A phenylalanine, offering its aromatic ring from a helix, is the most distinctive residue of this site on a site-specific integrase from Bacillota. The binder set against it is a 94-residue minibinder. All structures and binding effects described here are computed, and none has been measured.

Target sequence: MQIETFVKDFEEFLIKEGKMQKTIISYTGDVKMFLEFLNSKGVTFDGNLTRFYITAYKEHLIKENYTISTINKKINSLHSFNQY

Starting binder sequence: DKESIDEAIVFFMNFGGFLKRLVEEIKKSNKKEKEELKRKLKIDFKKYKNFAKFLRRLVKESNDEEDLEDLKYIMGQKESLIEEIFEEDDDDDD

Predicted starting complex, target first:
Amino acid sequence: MQIETFVKDFEEFLIKEGKMQKTIISYTGDVKMFLEFLNSKGVTFDGNLTRFYITAYKEHLIKENYTISTINKKINSLHSFNQY
Amino acid sequence: DKESIDEAIVFFMNFGGFLKRLVEEIKKSNKKEKEELKRKLKIDFKKYKNFAKFLRRLVKESNDEEDLEDLKYIMGQKESLIEEIFEEDDDDDD
């Protein structure tokens, strides 16, 4: 399944939930960045947020000098994505 | 012990990324470079599989069934990626 398909489906879910446009843009952007990260590691997302993905992604974000606050926000977006 | 498993997971994922980049380089290379890079890929994938065996033991020690399934999935993804490269010559001698 392509990254764009996952992002589009999540976007439609957030619209149905009545989320504000600003929130939708933020969450879908976070998800897209994560899926691009997995693709760079040779992994096609299977719909499960595994410890392997989260642990490696957190380390990546730390090395990119994101603040702890921003990292936590990005991880929370992924948990929302995983639960829809 | 959880901290060392996390470190091994990070290395495993980064090693997987290295293998993907090597596969992409092979697809772009000329005939001479492709032959040499395919030899490197065989060697590096063997090392990757050995590291996966090590990681599997660590995960098994922690009694985490979900991590074992995740490891198997990620390995399958790499096997598929590499299988595509070698199907031209002798597709799979495993």
């Amino acid at each position: 399944m392509q990254i764009e398909t996952f992002v589009k489906d999540f976007e439609e879910f957030l619209i149905k939930e009545g989320k504000m446009q600003k929130t939708i843009i933020s969450y879908t952007g976070d998800v897209k960045m994560f899926l691009e990260f997995l693709n760079s590691k040779g992994v096609t997302f299977d719909g499960n947020l595994t410890r392997f993905y989260i642990t490696a992604y957190k380390e990546h974000l730390i090395k990119e000098n994101y603040t702890i606050s921003t990292i936590n926000k990005k991880i929370n977006s992924l948990h929302s994505f995983n639960q829809y | 012990d959880k901290e060392s498993i996390d470190e091994a997971i990070v290395f495993f994922m980064n090693f997987g990324g290295f293998l993907k980049r090597l596969v992409e380089e092979i697809k772009k290379s000329n005939k001479k470079e492709k032959e040499e890079l395919k030899r490197k890929l065989k060697i590096d994938f063997k090392k990757y599989k050995n590291f996966a065996k090590f990681l599997r033991r660590l995960v098994k020690e922690s009694n985490d069934e979900e991590d074992l399934e995740d490891l198997k999935y990620i390995m399958g993804q790499k096997e598929s990626l590499i299988e595509e490269i070698f199907e031209e010559d002798d597709d799979d001698d495993d």

The phenylalanine is the target's F52, which shares its helix with R51, Y53, T55, A56 and E59. A loop running from G42 to T50 links it to the preceding helix, which carries N39, S40 and K41. The starting binder meets this surface mainly with helices 1 and 3. Each round edits the binder's working design, the best so far.

In round 1, the edits I9→L, M13→S and N14→E likely lose heavily on binding against the working design. Originally, these helix 1 residues touch the target's F52 through I9 and M13 and hydrogen-bond to its K41 through N14. The variant cannot be placed reliably, although serine plausibly offers too little nonpolar surface to replace methionine.

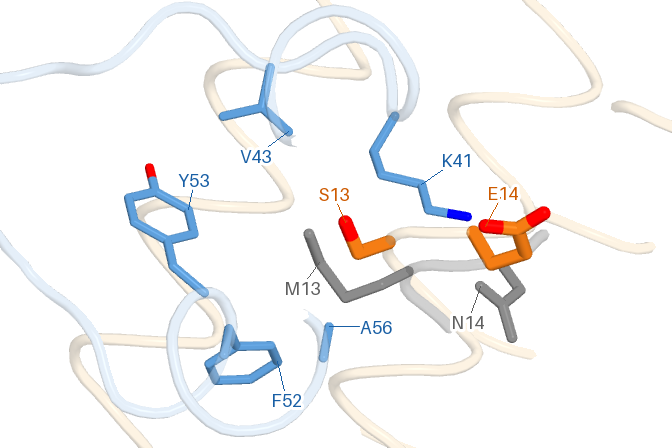
N14→E and M13→S, laid onto the earlier pose near the target's K41, F52 and A56, with old side chains gray, new ones orange and target residues blue. Each close-up shows one of several predicted models, with close polar atoms joined by dashes; a bond that most other predictions lack is treated as absent in the text.

Following D44→E, D67→A and Y73→V in round 2, the binder is predicted to bind about as tightly as the working design, which is retained. On helix 3, A67 gives up a salt bridge to the target's R51, and V73 loses a hydrogen bond to its T44 backbone. The binder's D64 pairs with R51 instead, perhaps compensating. Position 44 makes no lasting contact.

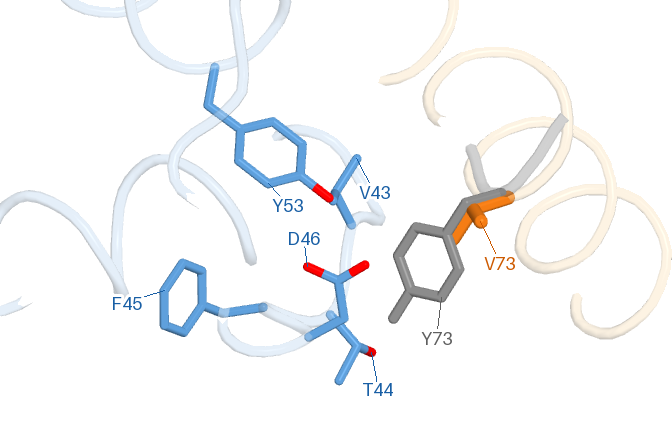
Y73→V beside the target's T44, D46 and Y53.

Round 3 brings I9→V, E24→D, F54→N and K78→Q, and the predicted hold on the target is much tighter. The smaller V9 touches only the target's F52, which the binder's I5 now also reaches. Q78 keeps a hydrogen bond to the target's K41 backbone while removing a positive charge near that lysine, possibly easing repulsion. Positions 24 and 54 lie outside the interface. Credit cannot be apportioned, and all four edits enter the working design.

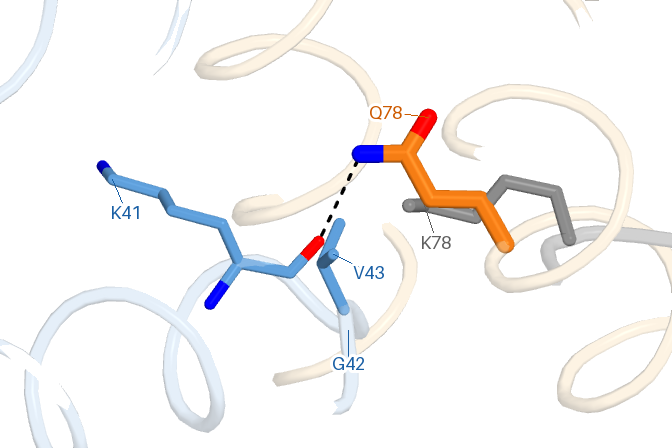
K78→Q beside the target's K41, G42 and V43.

In round 4, the complex between the target and the K2→E, D6→H, Y73→Q variant is modelled as far weaker than the working design's. No dependable arrangement emerges. Removing K2's positive charge near the target's R51 seems helpful, but the edits also remove the aspartate that pairs with R51 and the tyrosine that bonds to the target's T44.

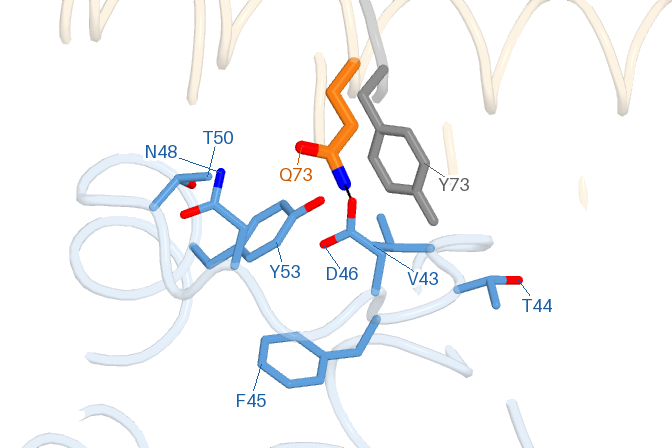
Y73→Q near the target's T44, D46 and Y53.

Against the working design, round 5's K20→Q, D67→E and Y73→E likely lose by a wide margin on binding. E67 preserves the salt bridge to the target's R51, but Q20, on helix 1, no longer reaches its N39 and S40. E73 forfeits the backbone hydrogen bond and sets a negative charge beside the target's D46, probably a repulsive pairing.

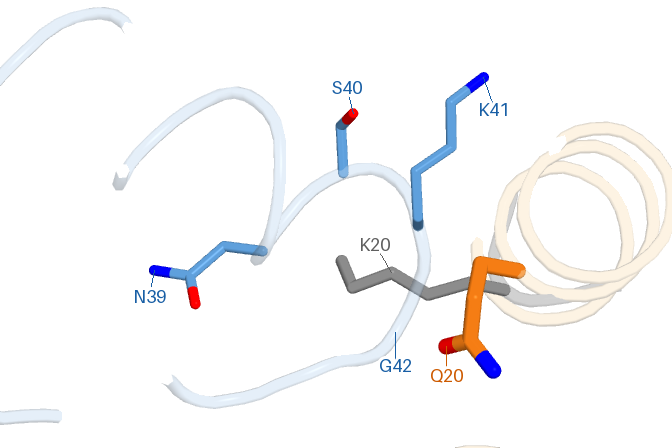
K20→Q beside the target's N39, S40 and G42.

After K20→R, L71→F and Y73→L in round 6, the binder is expected to bind much less tightly. R20 hydrogen-bonds to the target's N39 backbone but leaves S40, and F71, like the leucine before it, only grazes the target's F52. Leucine at 73 has no hydroxyl to offer the target's T44, and the binder's Q77 also loses a bond there, suggesting a looser grip on the loop.

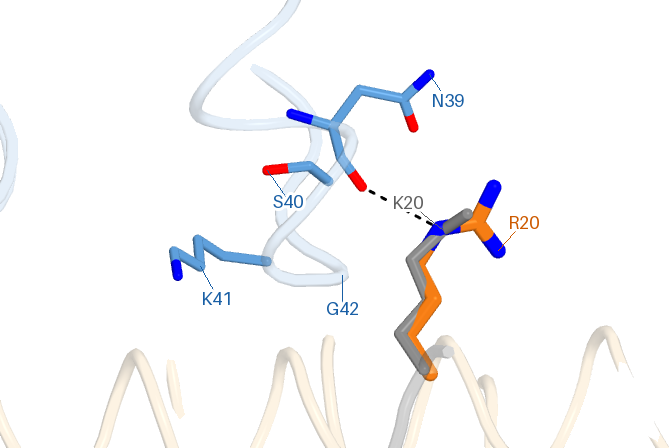
K20→R beside the target's N39, S40 and G42.

Round 7 makes V10→Y, N14→E, D70→T and Y73→R, and the computed hold is far looser. Y10 gains a hydrogen bond to the target's K63, while E14 and R73 form salt bridges with its K41 and D46. However, T70 loses the bond to the target's N48, and R73 the one to its T44 backbone. Exposed salt bridges compete with water and may not repay such losses.

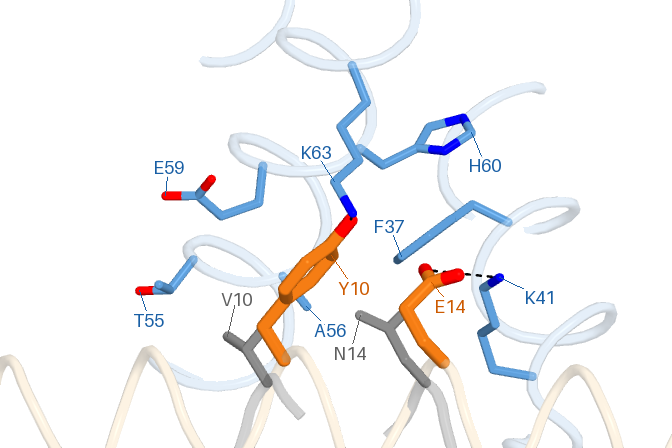
V10→Y and N14→E near the target's K41, A56, E59 and K63.

In round 8, the F12→L, M13→I, D94→S variant is predicted to form a tighter complex than the working design. Methionine at 13 lies against the target's K41, Y53 and A56; isoleucine exchanges Y53 for F52, and its branched side chain may fit better beside the ring. The binder's D70 also gains a hydrogen bond to the target's T50. Positions 12 and 94 make no lasting contact, though their contribution cannot be excluded. All three edits are carried forward.

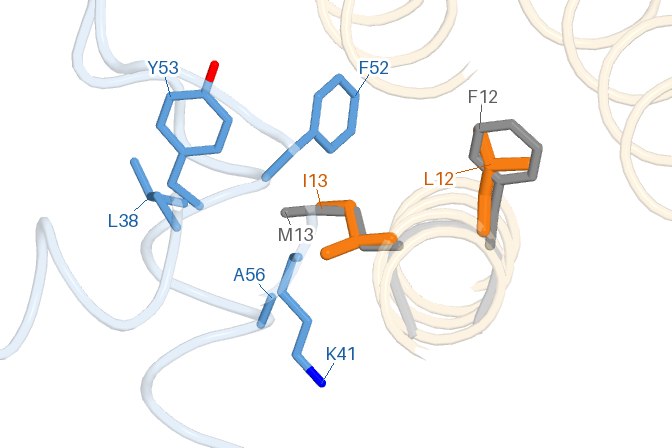
M13→I and F12→L near the target's K41, F52, Y53 and A56.

Round 9's K2→W, G17→Q, D70→F and Q77→L likely lose heavily on binding against this working design. The variant's position on the target is uncertain. Nonpolar side chains cannot reproduce the hydrogen bonds from D70 to the target's N48 and T50, or from Q77 to its T44, which may explain the decline.

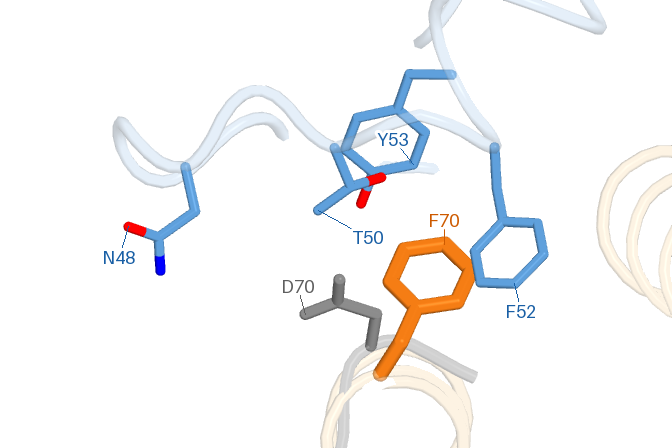
D70→F near the target's N48, T50 and F52.

Following G16→N, K20→Q and Y73→L in round 10, predicted binding is much weaker. Again the docking is unreliable. Asparagine adds bulk where G16 brushes the target's K41, and the other edits replace residues that hold its N39 region and T44 backbone; any of these could matter.

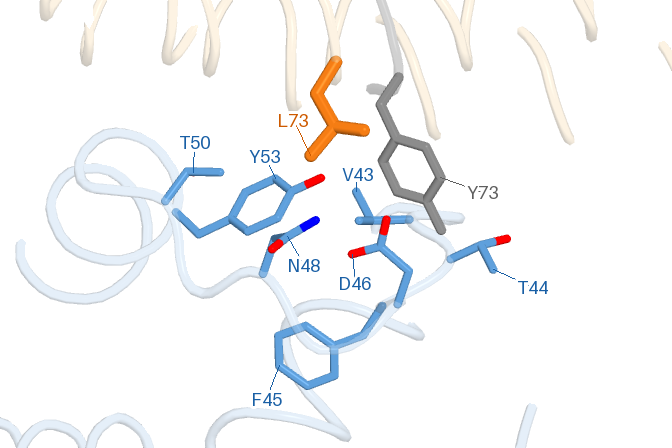
Y73→L near the target's T44, D46 and Y53.

Round 11 introduces A8→G, S62→Q and D67→A, and the modelled hold is far looser. Only position 67 contacts the target. Its salt bridge to the target's R51 again passes to the binder's D64, and Q78 loses its bond to the target's K41 backbone. Since D67→A is tolerated in round 2, the lost bridge is an incomplete explanation; glycine at 8 may also destabilize helix 1.

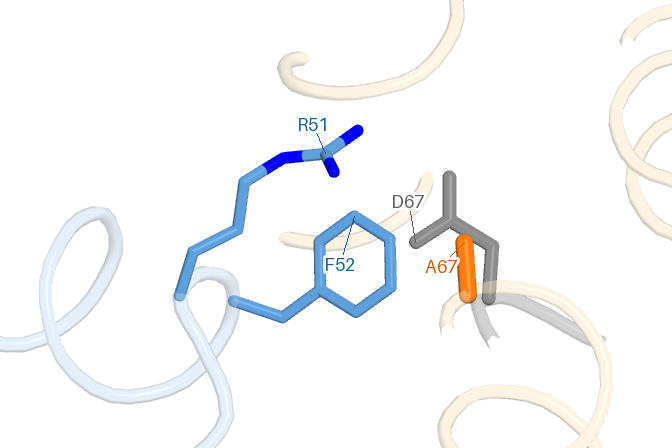
D67→A beside the target's R51 and F52.

In round 12, the complex with the V9→I, D67→G, Y73→V variant is computed to be much weaker. I9 still meets the target's F52, but the binder's I5 no longer does. G67 gives up the salt bridge and most contact with F52, while V73 cannot bond to the target's T44. Glycine may also make helix 3 less stable.

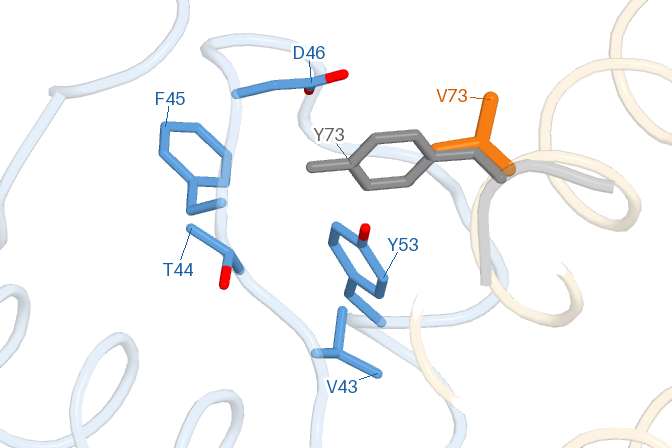
Y73→V beside the target's T44, D46 and Y53.

Against the working design, I5→V, D70→A and Y73→V likely lose on binding in round 13. V5 and A70 both stay against the target's F52, but hydrogen bonds to its N48, T50 and T44 disappear. Nonpolar contact alone seems an insufficient substitute.

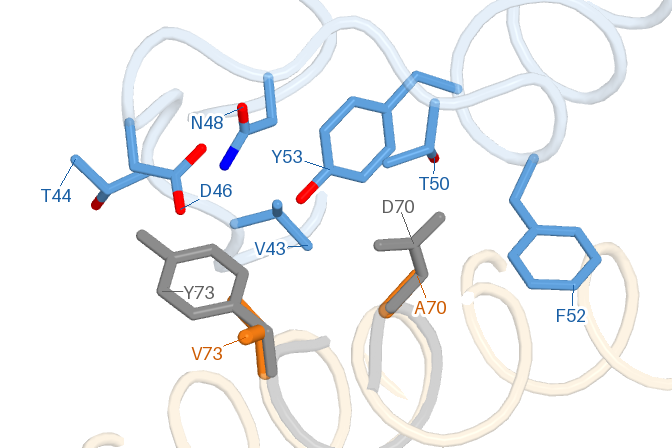
D70→A and Y73→V near the target's T44, N48, T50 and F52.

After K2→R, K20→R, D67→S and Q78→G in round 14, the binder is expected to bind far less tightly. R2 keeps a like charge near the target's R51, and S67 reduces the salt bridge there to a hydrogen bond. R20 retains only the target's G42, and G78 leaves its K41 and V43, so both edges of the interface appear to weaken.

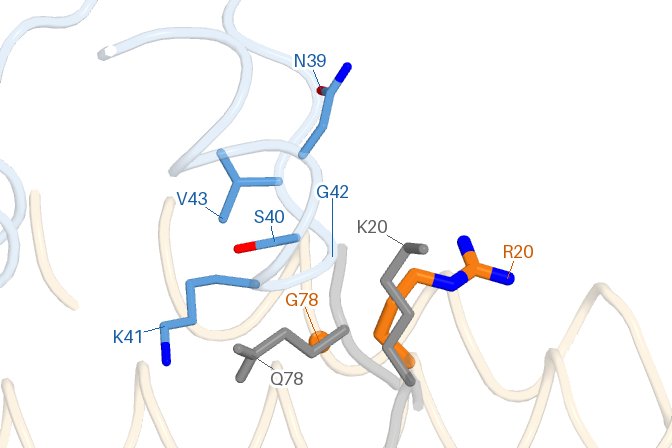
K20→R and Q78→G near the target's N39, K41, G42 and V43.

Round 15 tests V9→F, G17→N and L81→F, and the predicted hold is much looser. Each edit enlarges a side chain: V9 rests against the target's F52, G17 skims its S40 and K41, and L81 skims its G42. Crowding is plausible, but no trustworthy complex is available to confirm it.

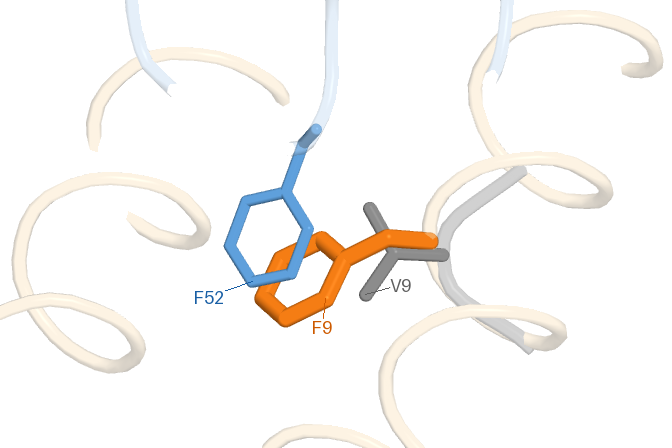
V9→F, laid onto the earlier pose beside the target's F52.

In round 16, the D6→E, I13→L, D70→E, L71→N variant is modelled as forming a weaker complex. E6 keeps the salt bridge to the target's R51 and adds a hydrogen bond to its T55. Yet L13 loses the target's F52 and A56, E70 loses the bond to its T50, and N71 drops out of contact. Side-chain shape seems to matter even when chemistry is conserved.

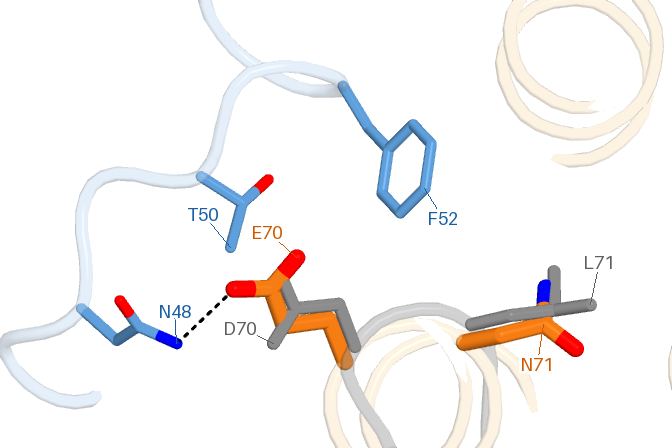
D70→E and L71→N near the target's N48, T50 and F52.

Round 17's V9→A, D67→S, L71→A and Q77→Y likely lose substantially on binding against the working design. The alanines maintain their predecessors' contact with the target's F52, but S67 leaves the ring and only hydrogen-bonds to its R51. Y77 lies along the target's V43 and T44 without glutamine's hydrogen bonds, and the binder's D70 loses its own, probably loosening the loop contact.

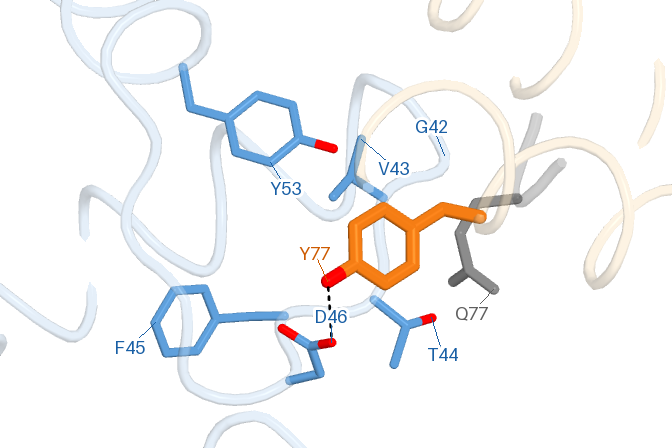
Q77→Y beside the target's V43 and T44.

The best design overall is therefore that of round 8, which carries I9→V, F12→L, M13→I, E24→D, F54→N, K78→Q and D94→S. It is predicted to bind far more tightly than the start, through a confidently modelled interface.

Final binder sequence: DKESIDEAVVFLINFGGFLKRLVDEIKKSNKKEKEELKRKLKIDFKKYKNFAKNLRRLVKESNDEEDLEDLKYIMGQQESLIEEIFEEDDDDDS

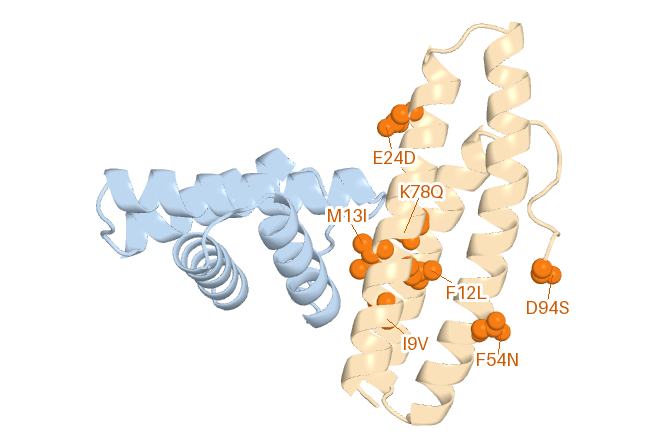
The final complex, with the target pale blue, the binder pale orange and side chains that differ from the start as orange spheres.

Because edits always come in groups, the preferences at single positions remain inferences. The predictions favor surrounding the target's F52 with branched nonpolar side chains, the binder's I5, V9, I13 and I74, with V10 covering the target's T55 and A56. They favor acidic residues at binder positions 6 and 67, facing the target's R51. Along the target's loop and preceding helix, they favor precisely placed polar groups: the binder's D70 for N48 and T50, its Y73 and Q77 for T44, its N14 and Q78 for K41, and its K20 lying across N39, S40 and G42.

The predictions discourage added bulk at binder positions 9, 16 and 17, new glycines within helices, and negative charge beside the target's D46. They also generally disfavor trading away hydrogen bonds to the loop, whether for nonpolar contact or for new salt bridges.